Interface mutations in a nanobody against the UPF0102 protein CLV29_0643

The starting design was a 122-residue nanobody, modelled with its CDR3 loop running along a strand of the target, the Actinomycetes UPF0102 protein CLV29_0643, and its adjoining face resting on a helix. All structures and binding effects described here were computed, and none was measured.

Target sequence: MNRAELGQFGEDVAVRFLQAHGWTVVERNWRCRSGEIDIIARDGGLFVFCEVKARSGAGFGDPLEAVTRAKLQRLRELVGHWLGAYPGPRQVRIDAIAVIAGDDQLLLRHVRGIA

Starting design: EVQLVESGGRLVRTGGSLRLSCAASGRTSGIAKMGWFRQAPGKEREVVAAISWRSGSAWHADFVKGRFTISRDNAKNTVYLQMNSLKPEDTAVYYCAAFRSPPGSNWTIVYWGQGTQVTVSS

Here is the predicted structure of the unmutated complex.
């Protein structure tokens, strides 16, 4: 599985996980000139913007270590752009989802409120 | 390791009923949630219903609300999907999923079955 396939797989797993928890997936891979948001979802009235990091089981590091302070600042900017395109106030939160695609196990960790 | 075995999928007529079962075996300690997904030909997989293992709180997608009911039997490590008032658009492969959170871990292990075919004829 190459890097692009792993990223898509991780996002698909994350979507299934969120849906199983009653969340509505509003949009995937939303883009503006400043970048991309992987998943935009709703948990009731709360809009949640999810960054997904997937890694093969060969690695031992936490996939979320790739979510740097600079990346978090960019995510906040992207959320701001999304909010500017939609009328009315929104309650928002930014989450991270780590996916490890292991040989024998599929692992997921959902971290709420990273920013 | 958790194994999930779905059963109960078959051909039924419009308006008919089915009950799907999903039995979990192996390392079932720590299962936090189980659910049903479906995938019709040419469509994306979508969530149908889910149930919290500990509380028994159930959630159902709007497109099945009032027709499908998820339930569990903790003693048998089994979840069910009671499907009533079936329509041709309910035709799909139905997949069981389990979300296991081992004690002392920040990770959730995701399992899914191979699926069971439900076909609803006119």
């Amino acid at each position: 599985m190459n890097r692009a396939e792993l990223g898509q797989f991780g996002e698909d797993v994350a979507v299934r996980f969120l849906q199983a928890h009653g969340w509505t997936v509003v949009e995937r891979n939303w883009r503006c000139r400043s970048g991309e948001i992987d998943i935009i979802a709703r948990d009731g009235g709360l809009f949640v913007f999810c960054e997904v990091k997937a890694r093969s089981g060969a690695g031992f590091g936490d996939p979320l270590e790739a979510v740097t302070r600079a990346k978090l600042q960019r995510l906040r900017e992207l959320v701001g752009h999304w909010l500017g395109a939609y009328p009315g106030p929104r309650q928002v939160r930014i989450d991270a989802i780590a996916v490890i695609a292991g040989d024998d196990q599929l692992l997921l960790r959902h971290v709420r409120g990273i920013a | 390791e958790v194994q999930l075995v779905e059963s109960g999928g078959r051909l039924v007529r419009t308006g008919g009923s089915l009950r799907l079962s999903c039995a979990a075996s192996g390392r079932t300690s720590g299962i936090a949630k189980m659910g049903w997904f479906r995938q019709a030909p040419g469509k994306e997989r979508e969530v149908v219903a889910a149930i919290s293992w500990r509380s028994g709180s159930a959630w159902h997608a709007d497109f099945v609300k009032g027709r499908f009911t998820i339930s569990r039997d903790n003693a048998k490590n089994t979840v069910y999907l009671q499907m009533n008032s079936l329509k041709p658009e309910d035709t799909a492969v139905y997949y069981c999923a389990a979300f296991r959170s081992p004690p002392g871990s920040n990770w959730t292990i995701v399992y899914w079955g191979q699926g069971t075919q439900v076909t609803v004829s006119s």

Residues are numbered sequentially along each chain, not by an antibody scheme. In CDR3, Thr108 and Val110 formed backbone hydrogen bonds with target Leu108 and Leu106, while binder Trp107 covered a largely hydrophobic patch. Binder Lys33, Phe37, Val47, Ala50, Trp59 and Phe99 lay against the end of the target helix, from Arg16 to the loop residue Gly22. Each step mutated the best design so far, called the parent sequence.

The first step, F99I, scored below the parent sequence. Phe99 in CDR3 had rested on Phe17 and Ala20 of the target helix, and the variant could not be placed reliably. A smaller, branched side chain probably could not replace the broad face of the ring.

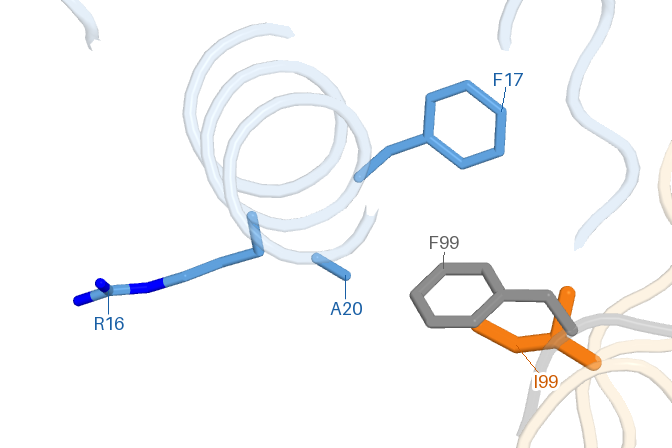
F99I beside target Arg16, Phe17 and Ala20, with the old side chain in gray, the new one in orange and target residues in blue. Here and below, any dashes link polar atoms that lie close in one sampled model; the text goes by what most predictions agree on, which may be fewer bonds.

Combining A50V with N106E left predicted binding about the same, and neither was kept. Val50 in CDR2 still touched target Ala20, and Glu106 in CDR3 added a salt bridge to the existing contact with target Arg109. Binder Trp59 and Trp107 lost target Gly22 and Pro63, respectively, which may have offset any benefit.

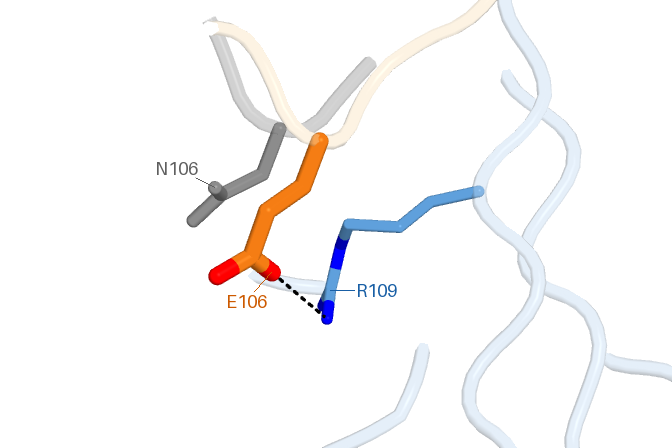
N106E beside target Arg109.

K33R, N106D and W107E together were predicted to impair binding. The original residues had touched target His21, Arg109 and the patch around Ala98, Ile100 and Leu107, and the variant had no dependable binding mode. A carboxylate on that nonpolar patch was a plausible cause, although the mutations were not separated.

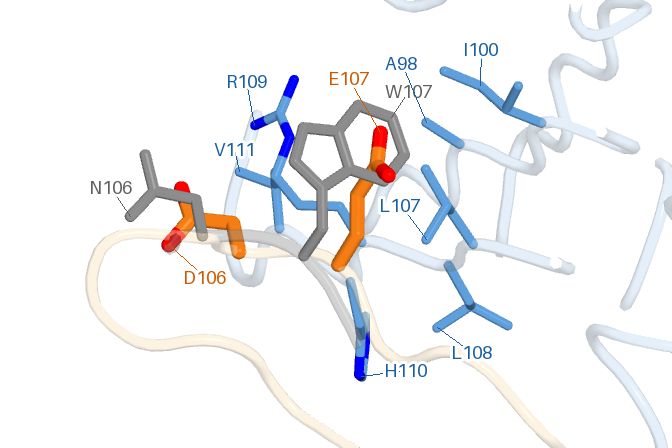
W107E and N106D laid onto the parent's pose, near target Ala98, Ile100, Leu107 and Arg109.

A variant carrying W59Q and W107M was predicted to bind worse, and its position on the target was uncertain. Trp59 in CDR2 had touched only target Gly22, whereas binder Trp107 had spanned the hydrophobic patch. Methionine is nonpolar but may have been too narrow and flexible to stand in for the indole.

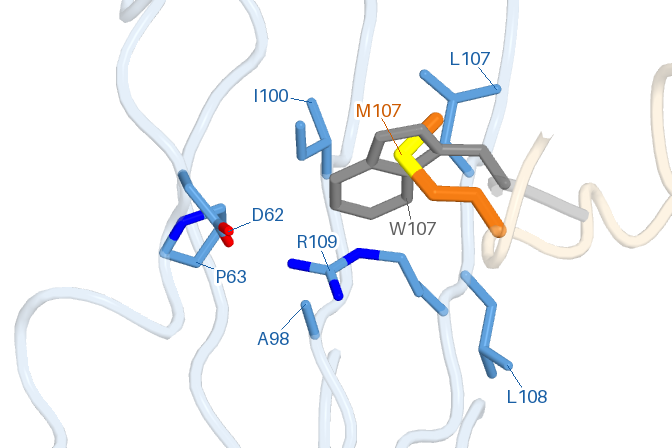
W107M laid onto the parent's pose, near target Pro63, Ala98, Ile100 and Leu107.

I109T scored about level with the parent sequence and was not retained. Threonine at this CDR3 position touched target Gln105 and Leu107 as isoleucine had, and binder Thr108 gained contact with target Phe17. The site apparently accepted a smaller, more polar residue that shared isoleucine's strand-friendly branching.

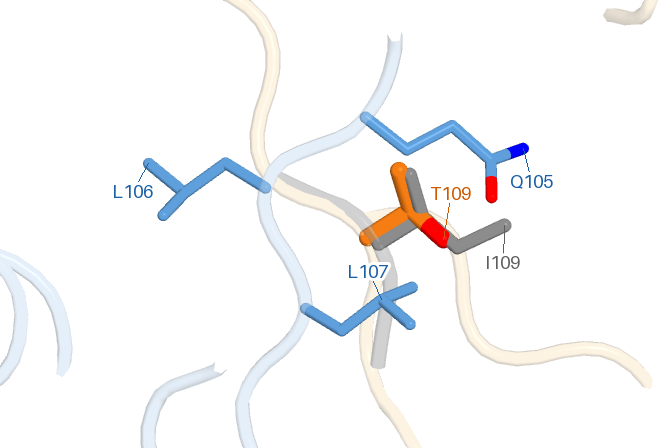
I109T beside target Gln105, Leu106 and Leu107.

The pair N106D and W107E was predicted to diminish binding. No credible complex replaced the parent's contacts with target Arg109 and the hydrophobic patch. These two CDR3 mutations were thus harmful without K33R, most plausibly because glutamate is costly to strip of water against nonpolar side chains.

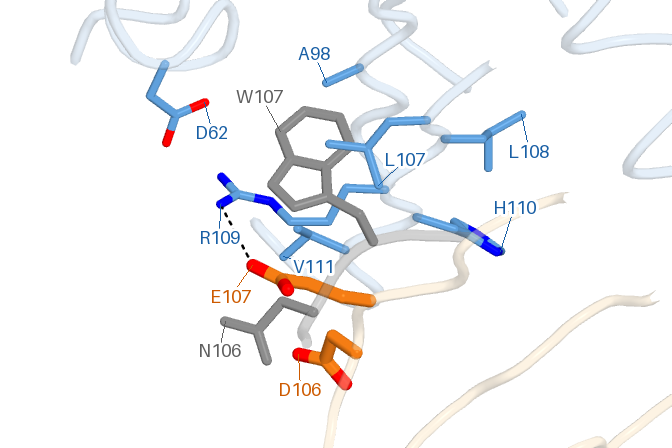
W107E and N106D near target Ala98, Leu107, Leu108 and Arg109.

With T108L, the design scored below the parent sequence. Binder Thr108 had paired its backbone with target Leu108, but the variant's contacts could not be assigned with confidence. Leucine can form the same backbone bonds, so its greater bulk or weaker preference for a strand may have been responsible.

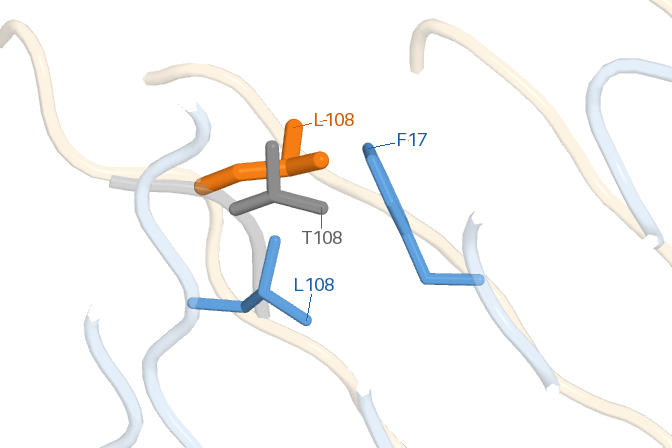
T108L beside target Phe17 and Leu108.

K33R alone was predicted to boost binding greatly, and this variant became the parent sequence. Lys33 in CDR1 had touched target His21, whereas arginine reached Ala20 as well. Binder Thr108 gained target Phe17, and binder Trp107 lost target Pro63. The longer side chain, with its flat guanidinium group, probably fitted the helix end better than lysine.

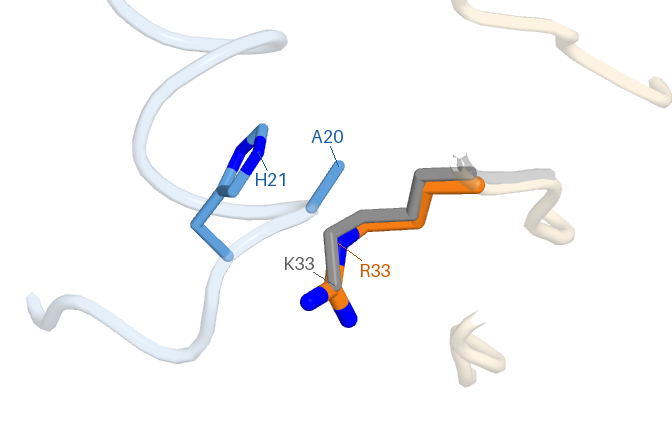
K33R beside target Ala20 and His21.

The step combining A32Y, W107V and V110M scored below the new parent sequence. In CDR1, Tyr32 hydrogen-bonded to target His21, where alanine had made no steady contact. Binder Met110 kept the backbone bond to target Leu106 but packed against Val13 instead. Binder Val107 no longer reached target Ala98, Ile100 or Leu108, and binder Arg33 and Ile109 lost target Ala20 and Leu107. These losses apparently outweighed the gains.

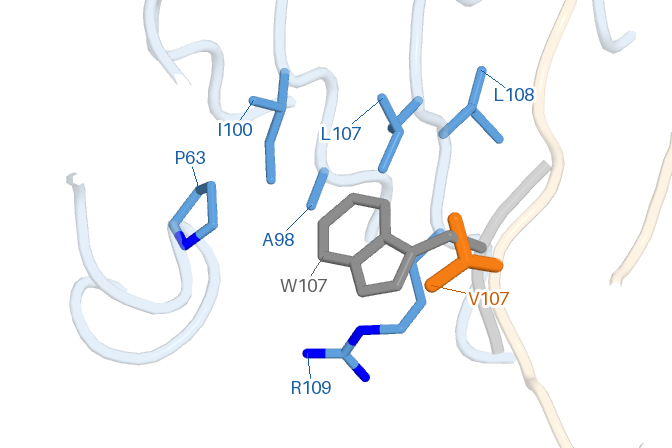
W107V near target Ala98, Ile100, Leu107, Leu108 and Arg109.

Introducing R33T, N106Y and T108I was predicted to impair binding severely. The parent's residues had engaged target Ala20 and His21, Arg109, and Phe17 and Leu108, respectively, and the variant found no reliable placement. With both the helix and strand contacts altered, no single mutation could be blamed.

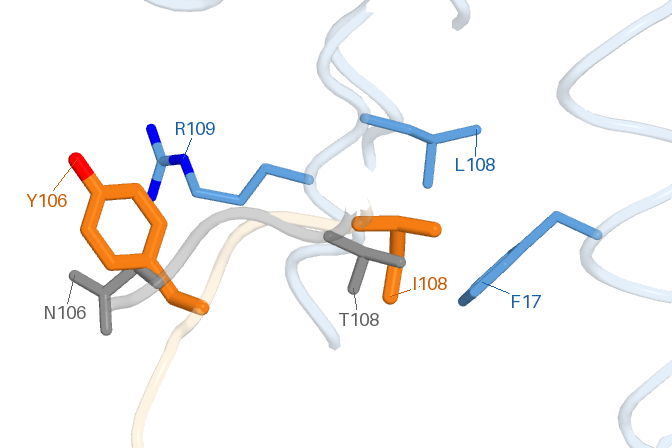
T108I and N106Y near target Phe17, Leu108 and Arg109.

W59R with N106D scored far above the parent sequence, and both were carried forward. Binder Arg59 only grazed target Gly22, on which tryptophan had rested, while binder Asp106 lay against target Arg109 as asparagine had. These contacts did not explain so large a gain.

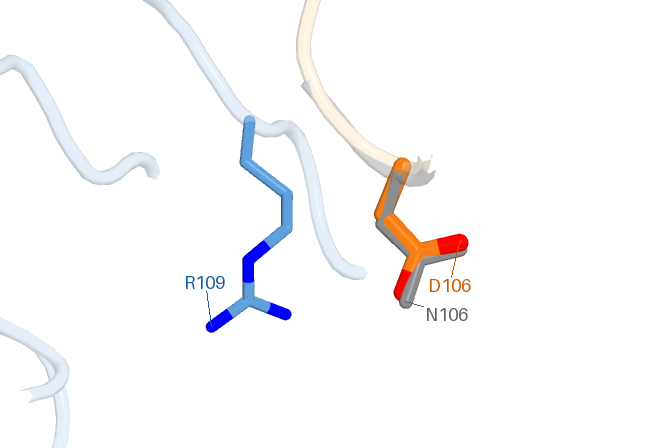
N106D beside target Arg109.

The reversion D106N made little difference to predicted binding, so the parent sequence kept Asp106. Either residue touched target Arg109, and binder Arg59 settled against target Gly22 in the variant. A negative charge therefore seemed unnecessary here, which pointed to W59R as the source of the preceding gain.

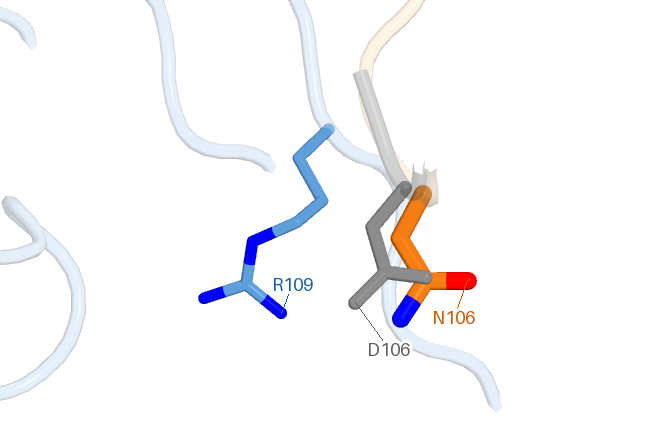
D106N beside target Arg109.

With A32F, D106N and W107E, the nanobody was predicted to bind far worse, and no trustworthy complex emerged. Binder Ala32 had made no steady contact, and D106N alone had been neutral. Removing Trp107 from the target's hydrophobic patch was the likeliest cause, though an effect of A32F could not be excluded.

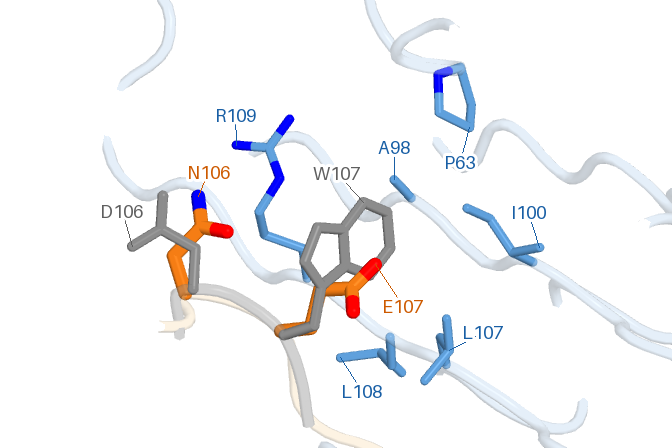
W107E and D106N laid onto the parent's pose, near target Ala98, Ile100, Leu107 and Arg109.

R59K scored on a par with the parent sequence and was not adopted. Lysine, like arginine, made only glancing contact with target Gly22. In this arrangement, the two long, positively charged side chains appeared interchangeable at the rim of the interface.

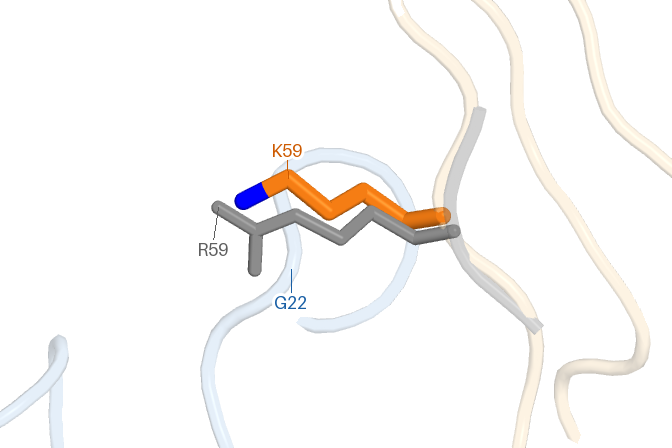
R59K beside target Gly22.

Two CDR2 mutations, A50W and R59T, were predicted to diminish binding sharply. Binder Trp50 kept alanine's contact with target Ala20, and binder Thr59 rested more fully on target Gly22. However, binder Arg33 lost its packing on target Ala20 and a hydrogen bond to that residue's backbone, and framework Trp112 lost target Arg16. The bulky indole may have crowded Arg33 away, although it was not tested alone.

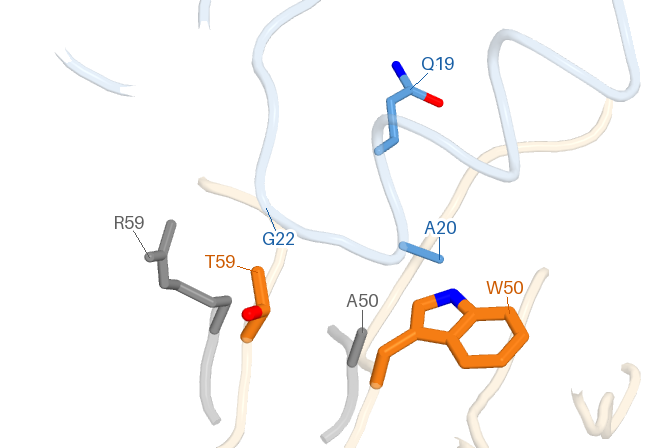
A50W and R59T near target Gln19, Ala20 and Gly22.

T108P scored far below the parent sequence. Binder Thr108 had touched target Phe17 and hydrogen-bonded to the backbone of target Leu108, whereas the variant could not be positioned with confidence. Proline lacks an amide hydrogen and constrains the chain, so it probably disrupted the strand pairing.

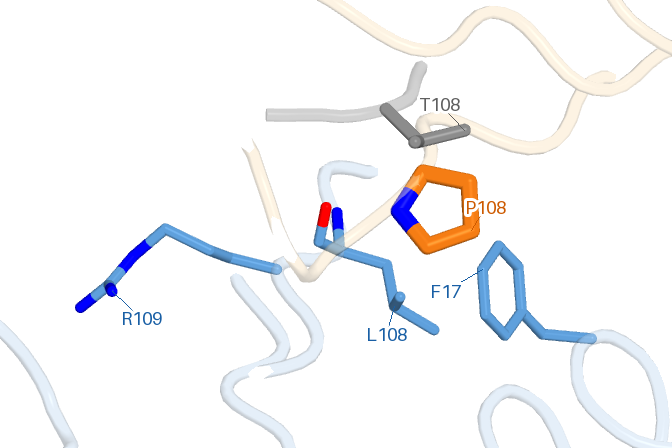
T108P laid onto the parent's pose, near target Phe17, Leu108 and Arg109.

F99I, repeated in the current parent sequence, was predicted to impair binding greatly. Binder Phe99 had still rested on target Phe17 and Ala20, and isoleucine again left the binding mode unresolved. The improvements elsewhere had apparently not removed the need for this ring.

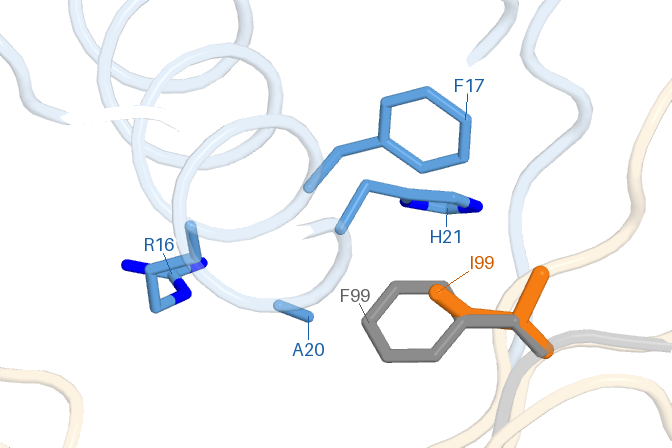
F99I beside target Arg16, Phe17, Ala20 and His21.

Together, R33V, R59S and D106N were predicted to improve binding, and the variant became the parent sequence. The nanobody shifted on the target. Its Val33 packed against target Phe17 and Ala20, giving up arginine's hydrogen bond and His21 contact. Binder Ser59 left the edge of target Gly22 to hydrogen-bond with Arg16 and Gln19, while binder Asn106 stayed on target Arg109.

Framework Phe37 moved from target Arg16 onto the nonpolar Phe9, Val13 and Leu106, and binder Val47 and Ala50 left target Gln19 and Ala20. The shorter side chains at binder positions 33 and 59 may have allowed this repacking, but their contributions were not isolated.

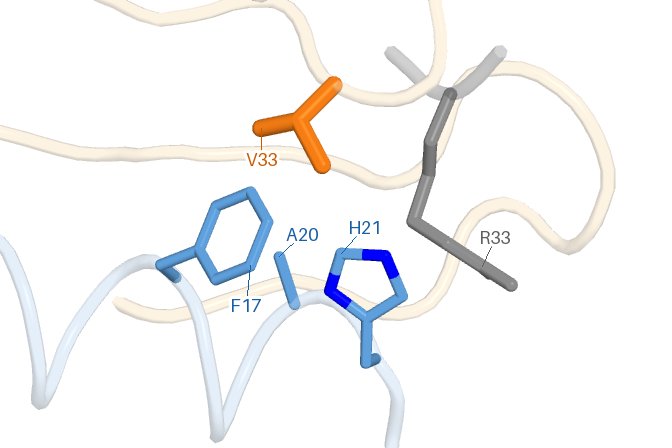
R33V beside target Phe17, Ala20 and His21.

F99W with V110W scored far below that parent sequence. Binder Trp99 kept the contacts with target Val13 and Phe17 that phenylalanine had made after the shift, and binder Trp110 added target Val13 while holding Leu106. However, binder Val33 and Phe37 lost target Phe17 and Leu106, and binder Ser59 lost its hydrogen bond to target Arg16. The larger rings probably displaced their neighbors.

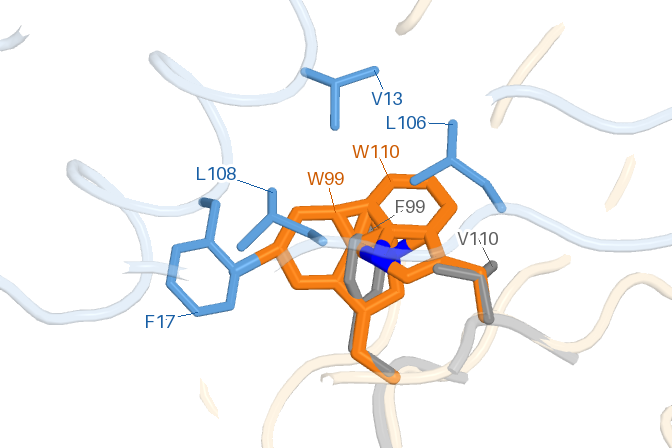
V110W and F99W near target Val13, Phe17, Leu106 and Leu108.

The best design overall came from the step combining R33V, R59S and D106N. It differed from the start only by K33V and W59S, was predicted to bind far better, and had a confidently modelled interface.

Final design: EVQLVESGGRLVRTGGSLRLSCAASGRTSGIAVMGWFRQAPGKEREVVAAISWRSGSASHADFVKGRFTISRDNAKNTVYLQMNSLKPEDTAVYYCAAFRSPPGSNWTIVYWGQGTQVTVSS

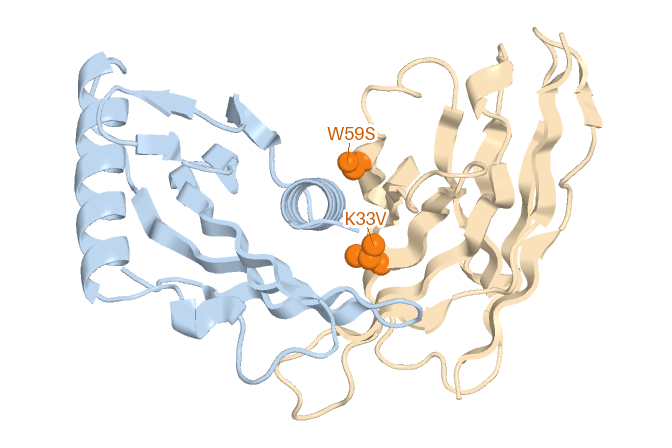
The final complex, with the target in pale blue, the binder in pale orange and the side chains changed from the start, K33V and W59S, as orange spheres.

Along the target strand, the predictions favored an extended CDR3, with Thr108 and Val110 pairing with the backbone of target Leu108 and Leu106, and binder Trp107 covering target Ala98, Ile100 and Leu107. Against the helix, they favored binder Phe99 on target Val13 and Phe17, with framework Phe37 and Val47 packed alongside. The best arrangement combined a compact hydrophobic residue at binder position 33 with a small hydrogen-bonding residue at 59, facing target Arg16 and Gln19. Before the shift, arginine at 33 and arginine or lysine at 59 had been preferred, so the best side chain appeared to depend on how the nanobody sat.

Binder position 106 tolerated asparagine or an acidic residue, and 109 tolerated isoleucine or threonine. The predictions disfavored isoleucine at 99, leucine or proline at 108, and every combination that removed Trp107. They also disfavored the combinations that put tryptophan at 50, or at 99 and 110, where added bulk came with the loss of neighboring contacts.